# Side-chain replacements in a nanobody against restriction endonuclease subunit S

The target was restriction endonuclease subunit S from Moraxella, possibly just one domain of it.

Target sequence: MWLTLDDVADLTKGKHCQKTDGNIPIIGSGKKPTGYTDKANTGDDTVTISIRGTVGKIYRWREPIWASETCLVINPKPMIFKDYLYHYLKKHEHEIQEFHNCQTIVEMDMNRLRKLPVFVPDRYTQADIVADLERLALDISHIDKKIKAVNSLSNAMTASLLNFERVGA

Starting nanobody, numbered sequentially along the chain: QVQLVESGGGLVQAGGSLRLSCAASGSAISRLAVGWYRQAPGKQRDFLAVILRRGDTVYADSVKGRFTISRDNAKNTAYLQMNSLKVEDTAVYYCAAQLRRTDPELYWGQGTQVTVSS

Computed backbone of the complex, before any changes:
């Protein structure tokens, strides 16, 4: 069944927050926190969309955050699993990044975002797709670890084999 | 053709536990995604849990931590263990199965009544 993003999730703009010595990251439009504070305005495992700066970028935060006014918190409704919606949004990230007003300060076109078509299959199909994608992600992670290990070995062997010193010449 | 028969419903006090069974026939249960829905009077049918063919389990947020889905391939039966039951868990509980991801509709059981009294 085809629905819109507005049909399947509540979209909540973040709020300004003053920095403190706390441990809760303040999340703006980028991957790095802009600061830290004492309070969260989200729970665990939150999906955000940047609405200024790198407009349309999709992030997922495993721990509680303070979402600032430059990002949008995506709260799934009961018909859709968060994992499925996250993967769906990541698949369409490049399209979503085109939803901007092309003005001096680039901002998200909220009307286009709310109307983004979202395919919502039955819950069994959503779960099955997520399970397959997570198995692939684990396989990729294992391959990446092997690549890093081989690269480290190659660098160490190269350094050892080409370690010449100016001695007795 | 897959057929599903639920059992184990009944009356239980709040805070109690109940285990529902779903006996499958017409296919090995290991070839199915099998799960549970419930429907209270006047409400839409709600997803609860599914166990996928490879054994992965997924739960609705409303029952996570209280309900556990499992299956016994030798008995061709899926189970829903329901703990810490509340009055709002009162509903008809349906077993449902999917043979192929591309199937447009689930196979449904007849339903079993669960009533939680205060």
């Amino acid at each position: 069944m085809w629905l819109t993003l507005d049909d399947v999730a509540d979209l909540t703009k973040g709020k300004h927050c003053q920095k403190t010595d706390g441990n809760i990251p303040i999340i703006g439009s980028g991957k790095k926190p802009t600061g830290y504070t004492d309070k969260a305005n989200t729970g665990d495992d939150t999906v955000t969309i940047s609405i200024r700066g790198t407009v349309g970028k999709i992030y997922r935060w495993r721990e509680p955050i303070w979402a600032s006014e430059t990002c949008l918190v995506i709260n799934p409704k009961p018909m859709i699993f968060k994992d499925y919606l996250y993967h769906y949004l990541k698949k369409h990230e490049h399209e979503i990044q085109e939803f901007h007003n092309c003005q001096t300060i680039v901002e998200m076109d909220m009307n286009r975002l709310r109307k983004l078509p979202v395919f919502v299959p039955d819950r069994y199909t959503q779960a099955d797709i997520v399970a397959d994608l997570e198995r692939l992600a684990l396989d990729i992670s294992h391959i990446d670890k092997k690549i890093k290990a081989v690269n480290s070995l190659s660098n160490a062997m190269t350094a050892s084999l080409l370690n010449f010193e100016r001695v007795g010449a | 053709q897959v057929q599903l028969v639920e059992s184990g419903g009944g009356l239980v006090q709040a805070g109690g536990s109940l285990r529902l069974s779903c006996a499958a026939s017409g296919s090995a249960i290991s070839r199915l995604a099998v799960g549970w829905y419930r429907q209270a009077p006047g409400k839409q049918r709600d997803f609860l849990a599914v166990i996928l063919r490879r054994g992965d389990t997924v739960y609705a947020d409303s029952v996570k931590g209280r309900f556990t889905i499992s299956r016994d391939n030798a008995k061709n039966t899926a189970y829903l263990q329901m703990n810490s039951l509340k009055v709002e868990d009162t509903a008809v509980y349906y077993c449902a199965a999917q043979l192929r991801r591309t199937d447009p509709e689930l196979y449904w059981g007849q339903g079993t009544q669960v009533t939680v009294s205060s």

Every structure you will meet here, and every gain, loss or tie in binding, was a computed estimate rather than a measurement.

## Around target Y124

We began with A96→L in the binder's CDR3. With this replacement, binding was expected to fall far below that of the starting design, our template. The backbone of A96 had been hydrogen-bonded to target Y124, but the leucine variant could not be placed reliably on the target. Leucine has the same backbone groups, so its larger side chain may simply have lacked room.

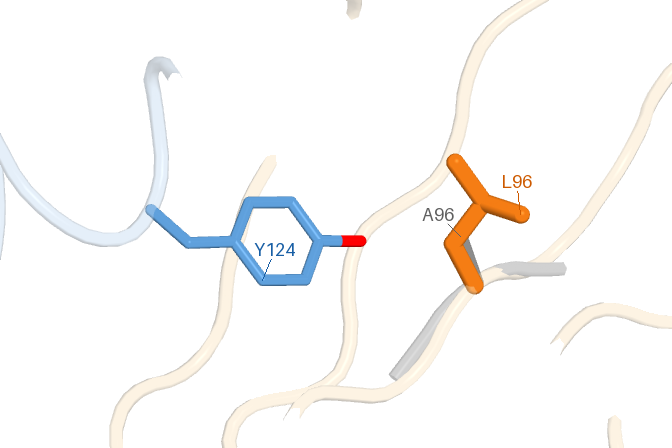
A96→L beside target Y124, with the variant laid onto the earlier pose, the old side chain in gray, the new in orange and target residues in blue. In every panel, a dashed line is a polar contact in that particular model; the text counts only contacts that most of the models share.

Next we looked at V34→T in CDR1 together with Q98→R in CDR3. The prediction was stronger binding. Position 34 only grazed target Y124, before and after. Q98 had rested against Y124 and hydrogen-bonded to target D122 and T125; arginine kept the Y124 and T125 contacts and formed salt bridges with D122 and D128. Elsewhere, binder D56 settled against target A131, while binder R53 lost its salt bridge to D128 and binder R101 left T125. A positive charge among aspartates was the plausible benefit, though the pair did not isolate it. Both replacements entered the template.

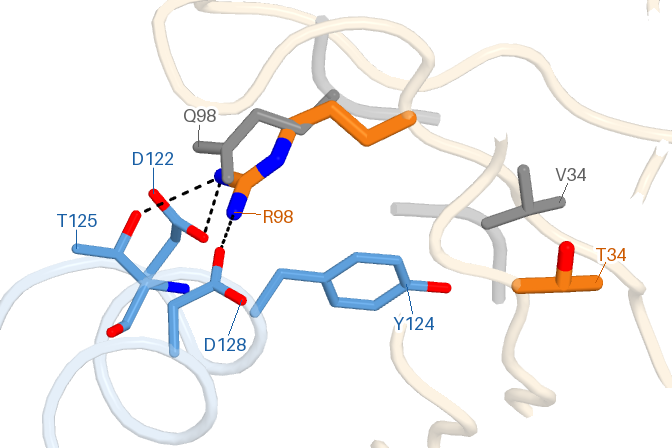
Q98→R and V34→T with target D122, Y124, T125 and D128.

The candidate with A33→S in CDR1 and R101→G in CDR3 underperformed the template by a wide predicted margin. Serine lay against target Y124 just as alanine had. R101, however, had touched target D128 and formed salt bridges with it and D132, and glycine made no lasting contact. Losing that charge pairing seemed the likelier cause, although the serine could have contributed.

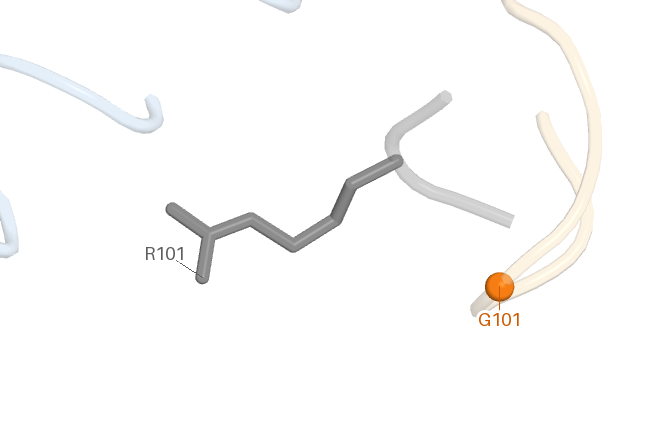
R101→G, with the old binder laid onto the new pose and no target residue near enough to draw.

With G35→T in CDR1, binding was expected to drop steeply. The glycine backbone had hydrogen-bonded to target Y124, whereas threonine held no stable contact. Binder Y37, V50 and A96 also lost their hold on Y124, which now met binder L52 and R101 instead. I read this as the tyrosine being displaced from a pocket that glycine, with no side chain, had left open.

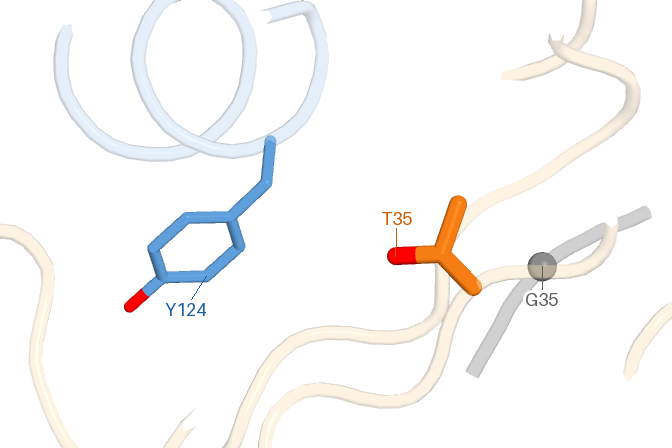
G35→T beside target Y124.

Then came R98→S in CDR3. The prediction was much weaker binding. Arginine had paired with target D122 and D128, hydrogen-bonded to T125 and leaned on Y124; serine merely brushed Y124. Because this replacement stood alone, it gave good reason to think that the reach and charge of R98 mattered.

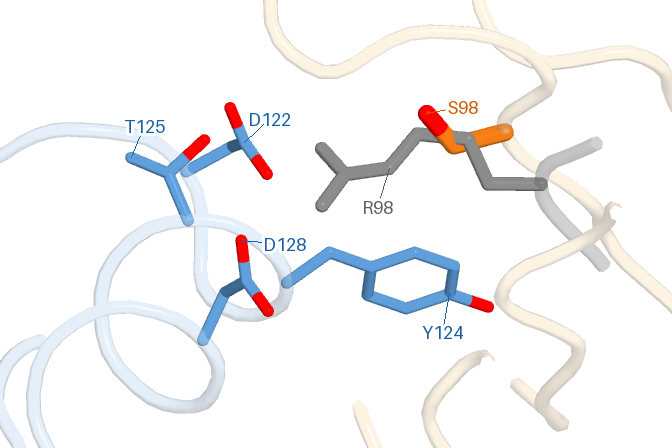
R98→S with target D122, Y124, T125 and D128.

## CDR2 and the target helix

The D56→Y candidate, changed in CDR2, roughly matched the template in predicted binding. Aspartate had touched target A131 and formed a salt bridge with R135. Tyrosine gave up that bridge and lay against V130 and A131. Added nonpolar contact may have offset the lost charge pair, and the template kept D56.

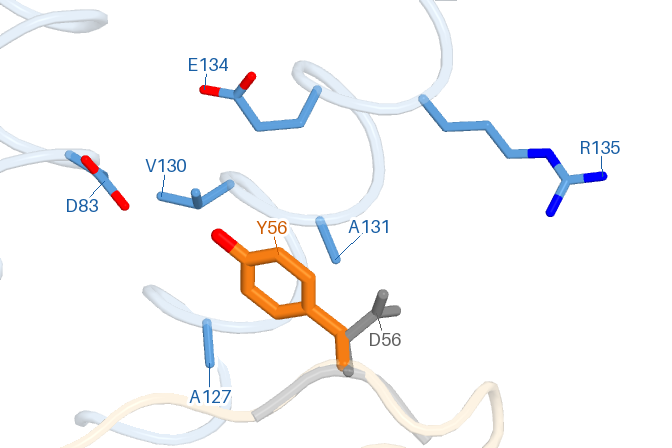
D56→Y with target V130, A131, R135 and their neighbours.

With V58→S, also in CDR2, binding was expected to increase. Valine had rested on target F81 and A127, and serine retained only F81. The contacts did not explain why that should help. S58 was carried into the template.

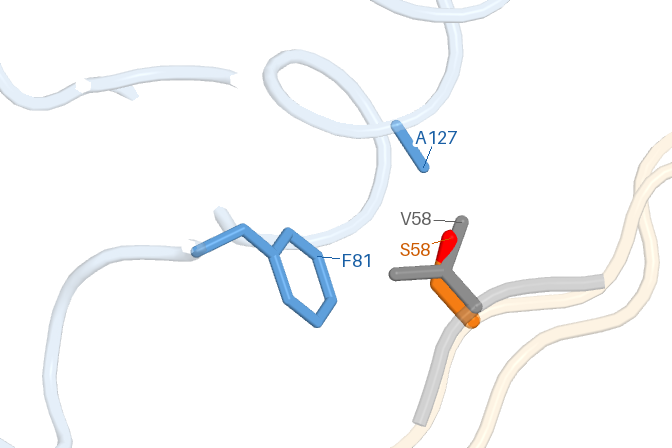
V58→S beside target F81 and A127.

We then looked at L52→K in CDR2 with A96→I in CDR3. The prediction was a large loss of binding. In the template, L52 sat against target A127 and D128, and the A96 backbone bonded to Y124. The variant had no trustworthy bound arrangement, so I could not say whether lysine would pair with D128. Isoleucine echoed the earlier leucine in adding bulk at 96, but either replacement could have been responsible.

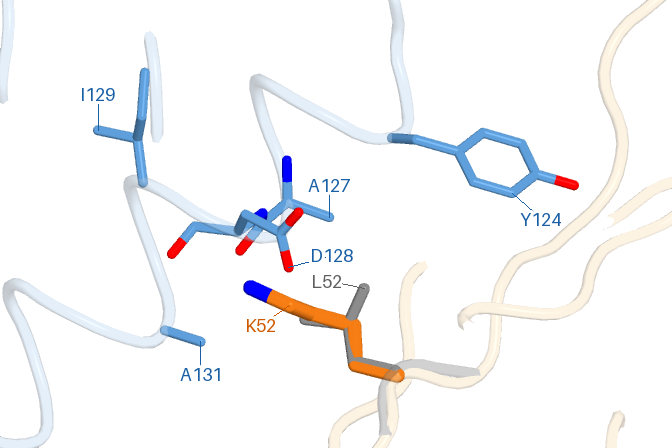
L52→K near target Y124, A127 and D128, with the variant laid onto the earlier pose.

The candidate combining L52→Y and R54→A, both in CDR2, fell far short of the template in predicted binding. Again, its position on the target was too uncertain to read. It had exchanged the leucine on target A127 and D128 for a larger ring, and removed an arginine that lay against target R135 despite their like charges. Any relief from repulsion was apparently not enough. Crowding at 52 and lost contact at 54 both remained possible.

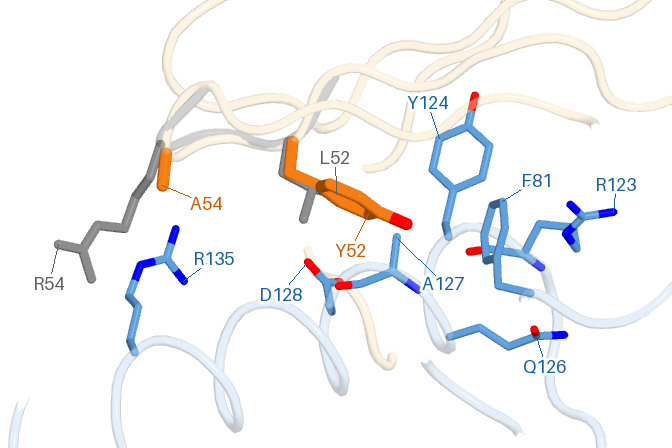
L52→Y and R54→A near target A127, D128 and R135, with the variant laid onto the earlier pose.

With T34→V in CDR1 and R54→W in CDR2, binding was expected to decrease. The restored valine skimmed target Y124, as threonine had. Tryptophan scarcely reached target R135, against which arginine had rested. Perhaps that arginine contact was worth its electrostatic cost, or perhaps T34 helped support its loop; this pair could not tell us which.

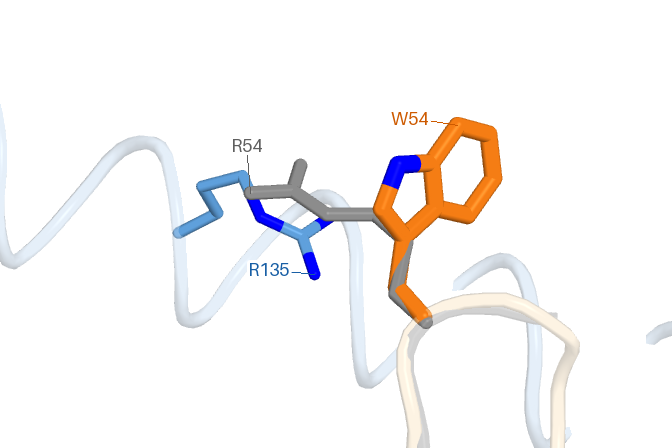
R54→W beside target R135.

Next were T34→K in CDR1 and D56→Y in CDR2. The prediction was sharply reduced binding. Position 34 still had only a glancing contact with target Y124. Y56 traded the salt bridge with target R135 for a seat on A127, V130 and A131, and binder R54 no longer rested on R135. Since D56→Y alone had been neutral, suspicion fell on the lysine, which may have disturbed the nanobody's own packing. That earlier comparison, though, had been made with valine at 58.

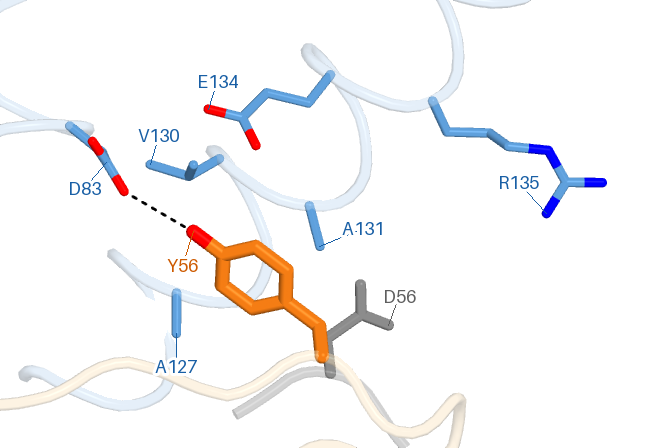
D56→Y with target A127, V130, A131, R135 and their neighbours.

The candidate carrying G35→Q in CDR1 and R54→E in CDR2 trailed the template badly in predicted binding. On paper, glutamate offered an opposite charge to target R135, but no dependable model of the complex emerged to show such a pairing. Glutamine meanwhile put a side chain where glycine had bonded to target Y124. Given the earlier threonine result, I suspected crowding at 35, which left the worth of E54 unresolved.

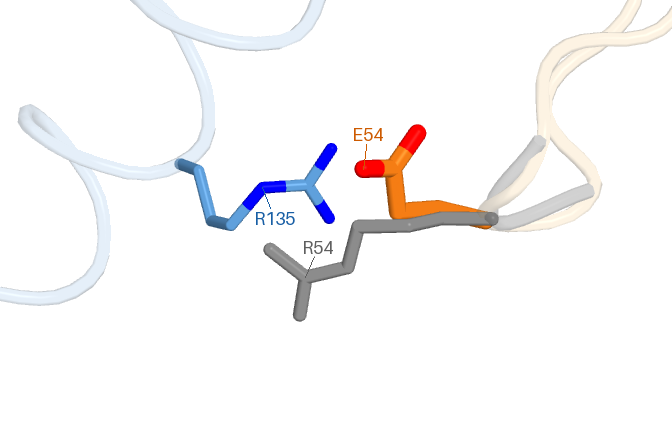
R54→E beside target R135, with the variant laid onto the earlier pose.

## Across the three CDR loops

With R98→H and R101→K, both in CDR3, binding was expected to decline greatly. Lysine preserved the salt bridges that R101 had made with target D128 and D132. Histidine stayed against target Y124 but lost the salt bridge to D122 and the hydrogen bond to T125 that R98 made in this template. Histidine is shorter and mostly uncharged at neutral pH, so position 98 was the likelier culprit, in keeping with the serine result. Lysine at 101 was never tested alone.

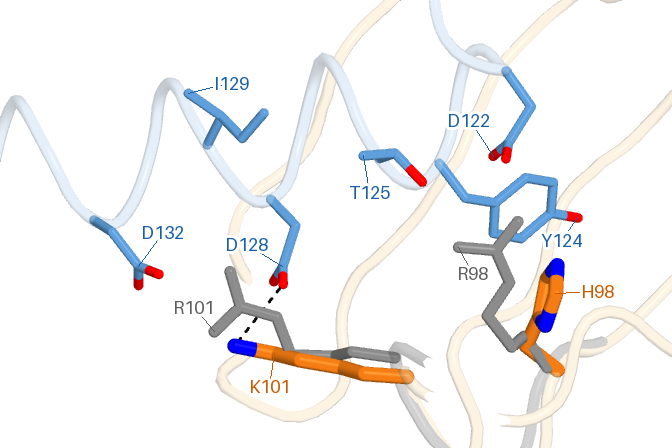
R98→H and R101→K with target D122, Y124, T125, D128 and D132.

We also looked at P104→R in CDR3. The prediction was essentially unchanged binding. Neither proline nor arginine held a persistent contact with the target. Positive charge in this loop evidently brought nothing without an acidic partner in reach, and the template kept its proline.

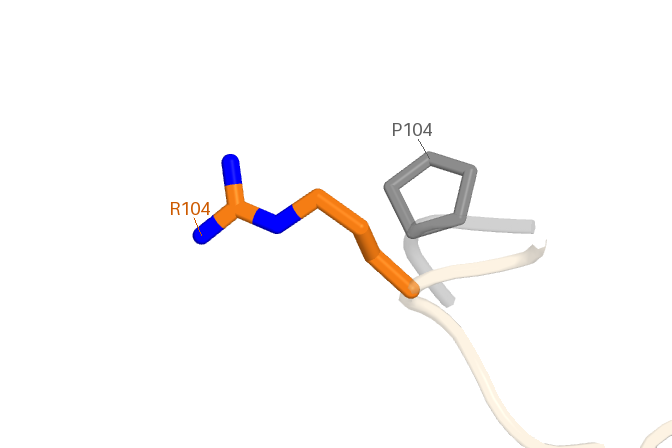
P104→R, with no target residue near enough to draw.

The A28→P candidate, changed in CDR1, ran level with the template in predicted binding. Position 28 made no regular contact with the target in either form. The loop seemed to tolerate proline's more restricted backbone without profiting from it, and the template stayed as it was.

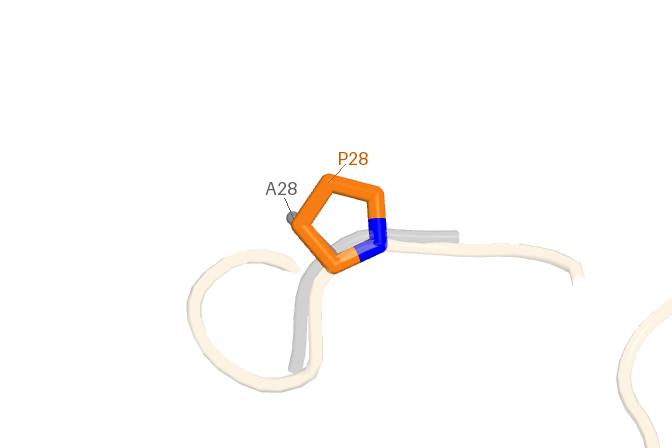
A28→P, with no target residue near enough to draw.

With I29→V, next door in CDR1, binding was expected to stay about the same. Neither residue engaged the target consistently, and trimming one carbon from a branched nonpolar side chain was a mild change. The template retained I29.

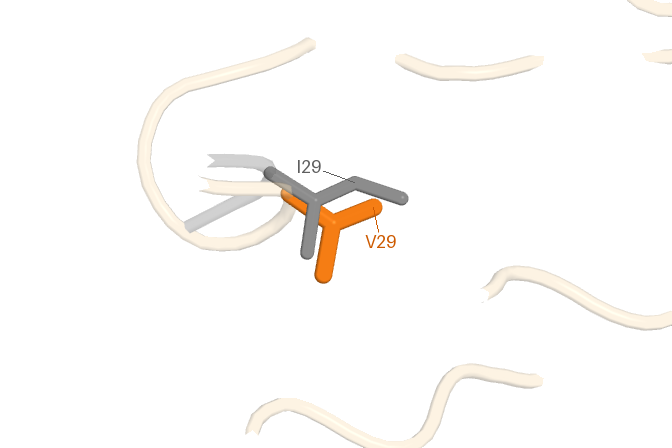
I29→V, with no target residue near enough to draw.

Then we looked at A28→P in CDR1 together with S58→F in CDR2. The prediction was enhanced binding. P28 again had no lasting target contact. Serine at 58 had touched only target F81, whereas phenylalanine spread across F81, A127, V130 and A131, a nonpolar patch well suited to an aromatic ring. Because A28→P alone had been neutral on this same template, the gain most likely came from F58. Size was not the whole story, since serine had earlier beaten valine, but only the ring reached V130 and A131. Both replacements were kept.

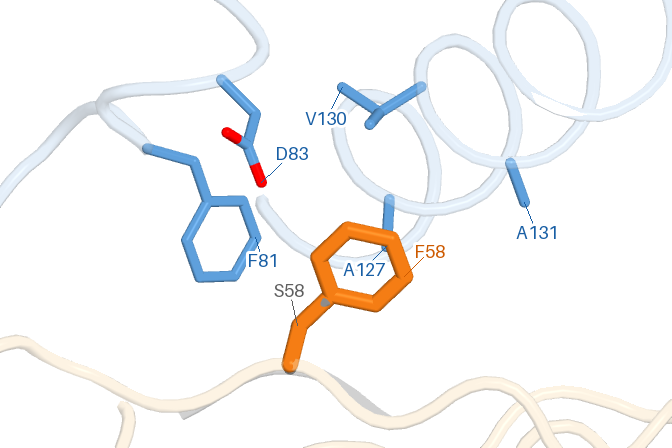
S58→F with target F81, D83, A127, V130 and A131.

## What this target wants from a binder

That candidate was the best overall, differing from the start by A28→P, V34→T, V58→F and Q98→R. Its predicted binding was far better than the starting design's, and its interface was modelled with confidence.

Final nanobody: QVQLVESGGGLVQAGGSLRLSCAASGSPISRLATGWYRQAPGKQRDFLAVILRRGDTFYADSVKGRFTISRDNAKNTAYLQMNSLKVEDTAVYYCAARLRRTDPELYWGQGTQVTVSS

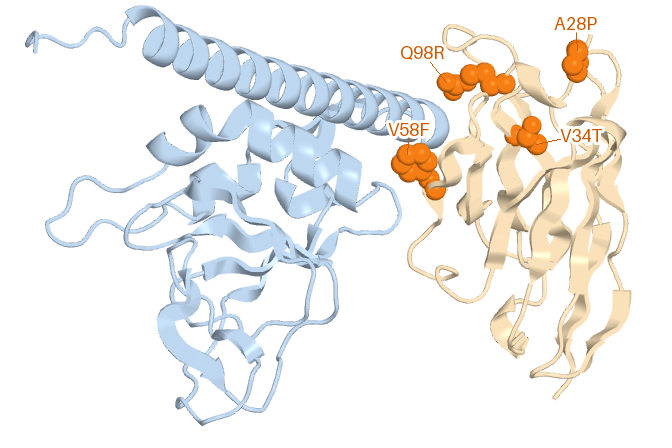
The whole final complex, with the target in pale blue, the binder in pale orange and the side chains that differ from the start as orange spheres.

So what did the predictions favor? First, they favored room for target Y124. Binder A33, Y37, V50, R98 and L106 surrounded it, and the backbones of G35 and A96 hydrogen-bonded to it. Every candidate that enlarged 35 or 96 was predicted to bind far worse, so glycine and alanine were the choices there.

Second, they favored long, positive side chains facing the target's aspartates: binder R98 toward D122 and T125, and binder R101 toward D128 and D132. Lysine could reproduce the contacts at 101, but candidates with serine or histidine at 98, or glycine at 101, fared poorly.

Third, they favored an aromatic ring at binder position 58, covering target F81, A127, V130 and A131, with framework F47 also resting on F81. Nearby, no candidate improved on binder L52, R54 or D56, although tyrosine alone was tolerated at 56, and 52 and 54 were only ever changed alongside other positions.

Single replacements at binder positions 28, 29 and 104, away from the target, made little predicted difference. The things to avoid were bulk in the Y124 pocket, short or neutral side chains opposite the aspartates and, more tentatively, lysine at binder position 34.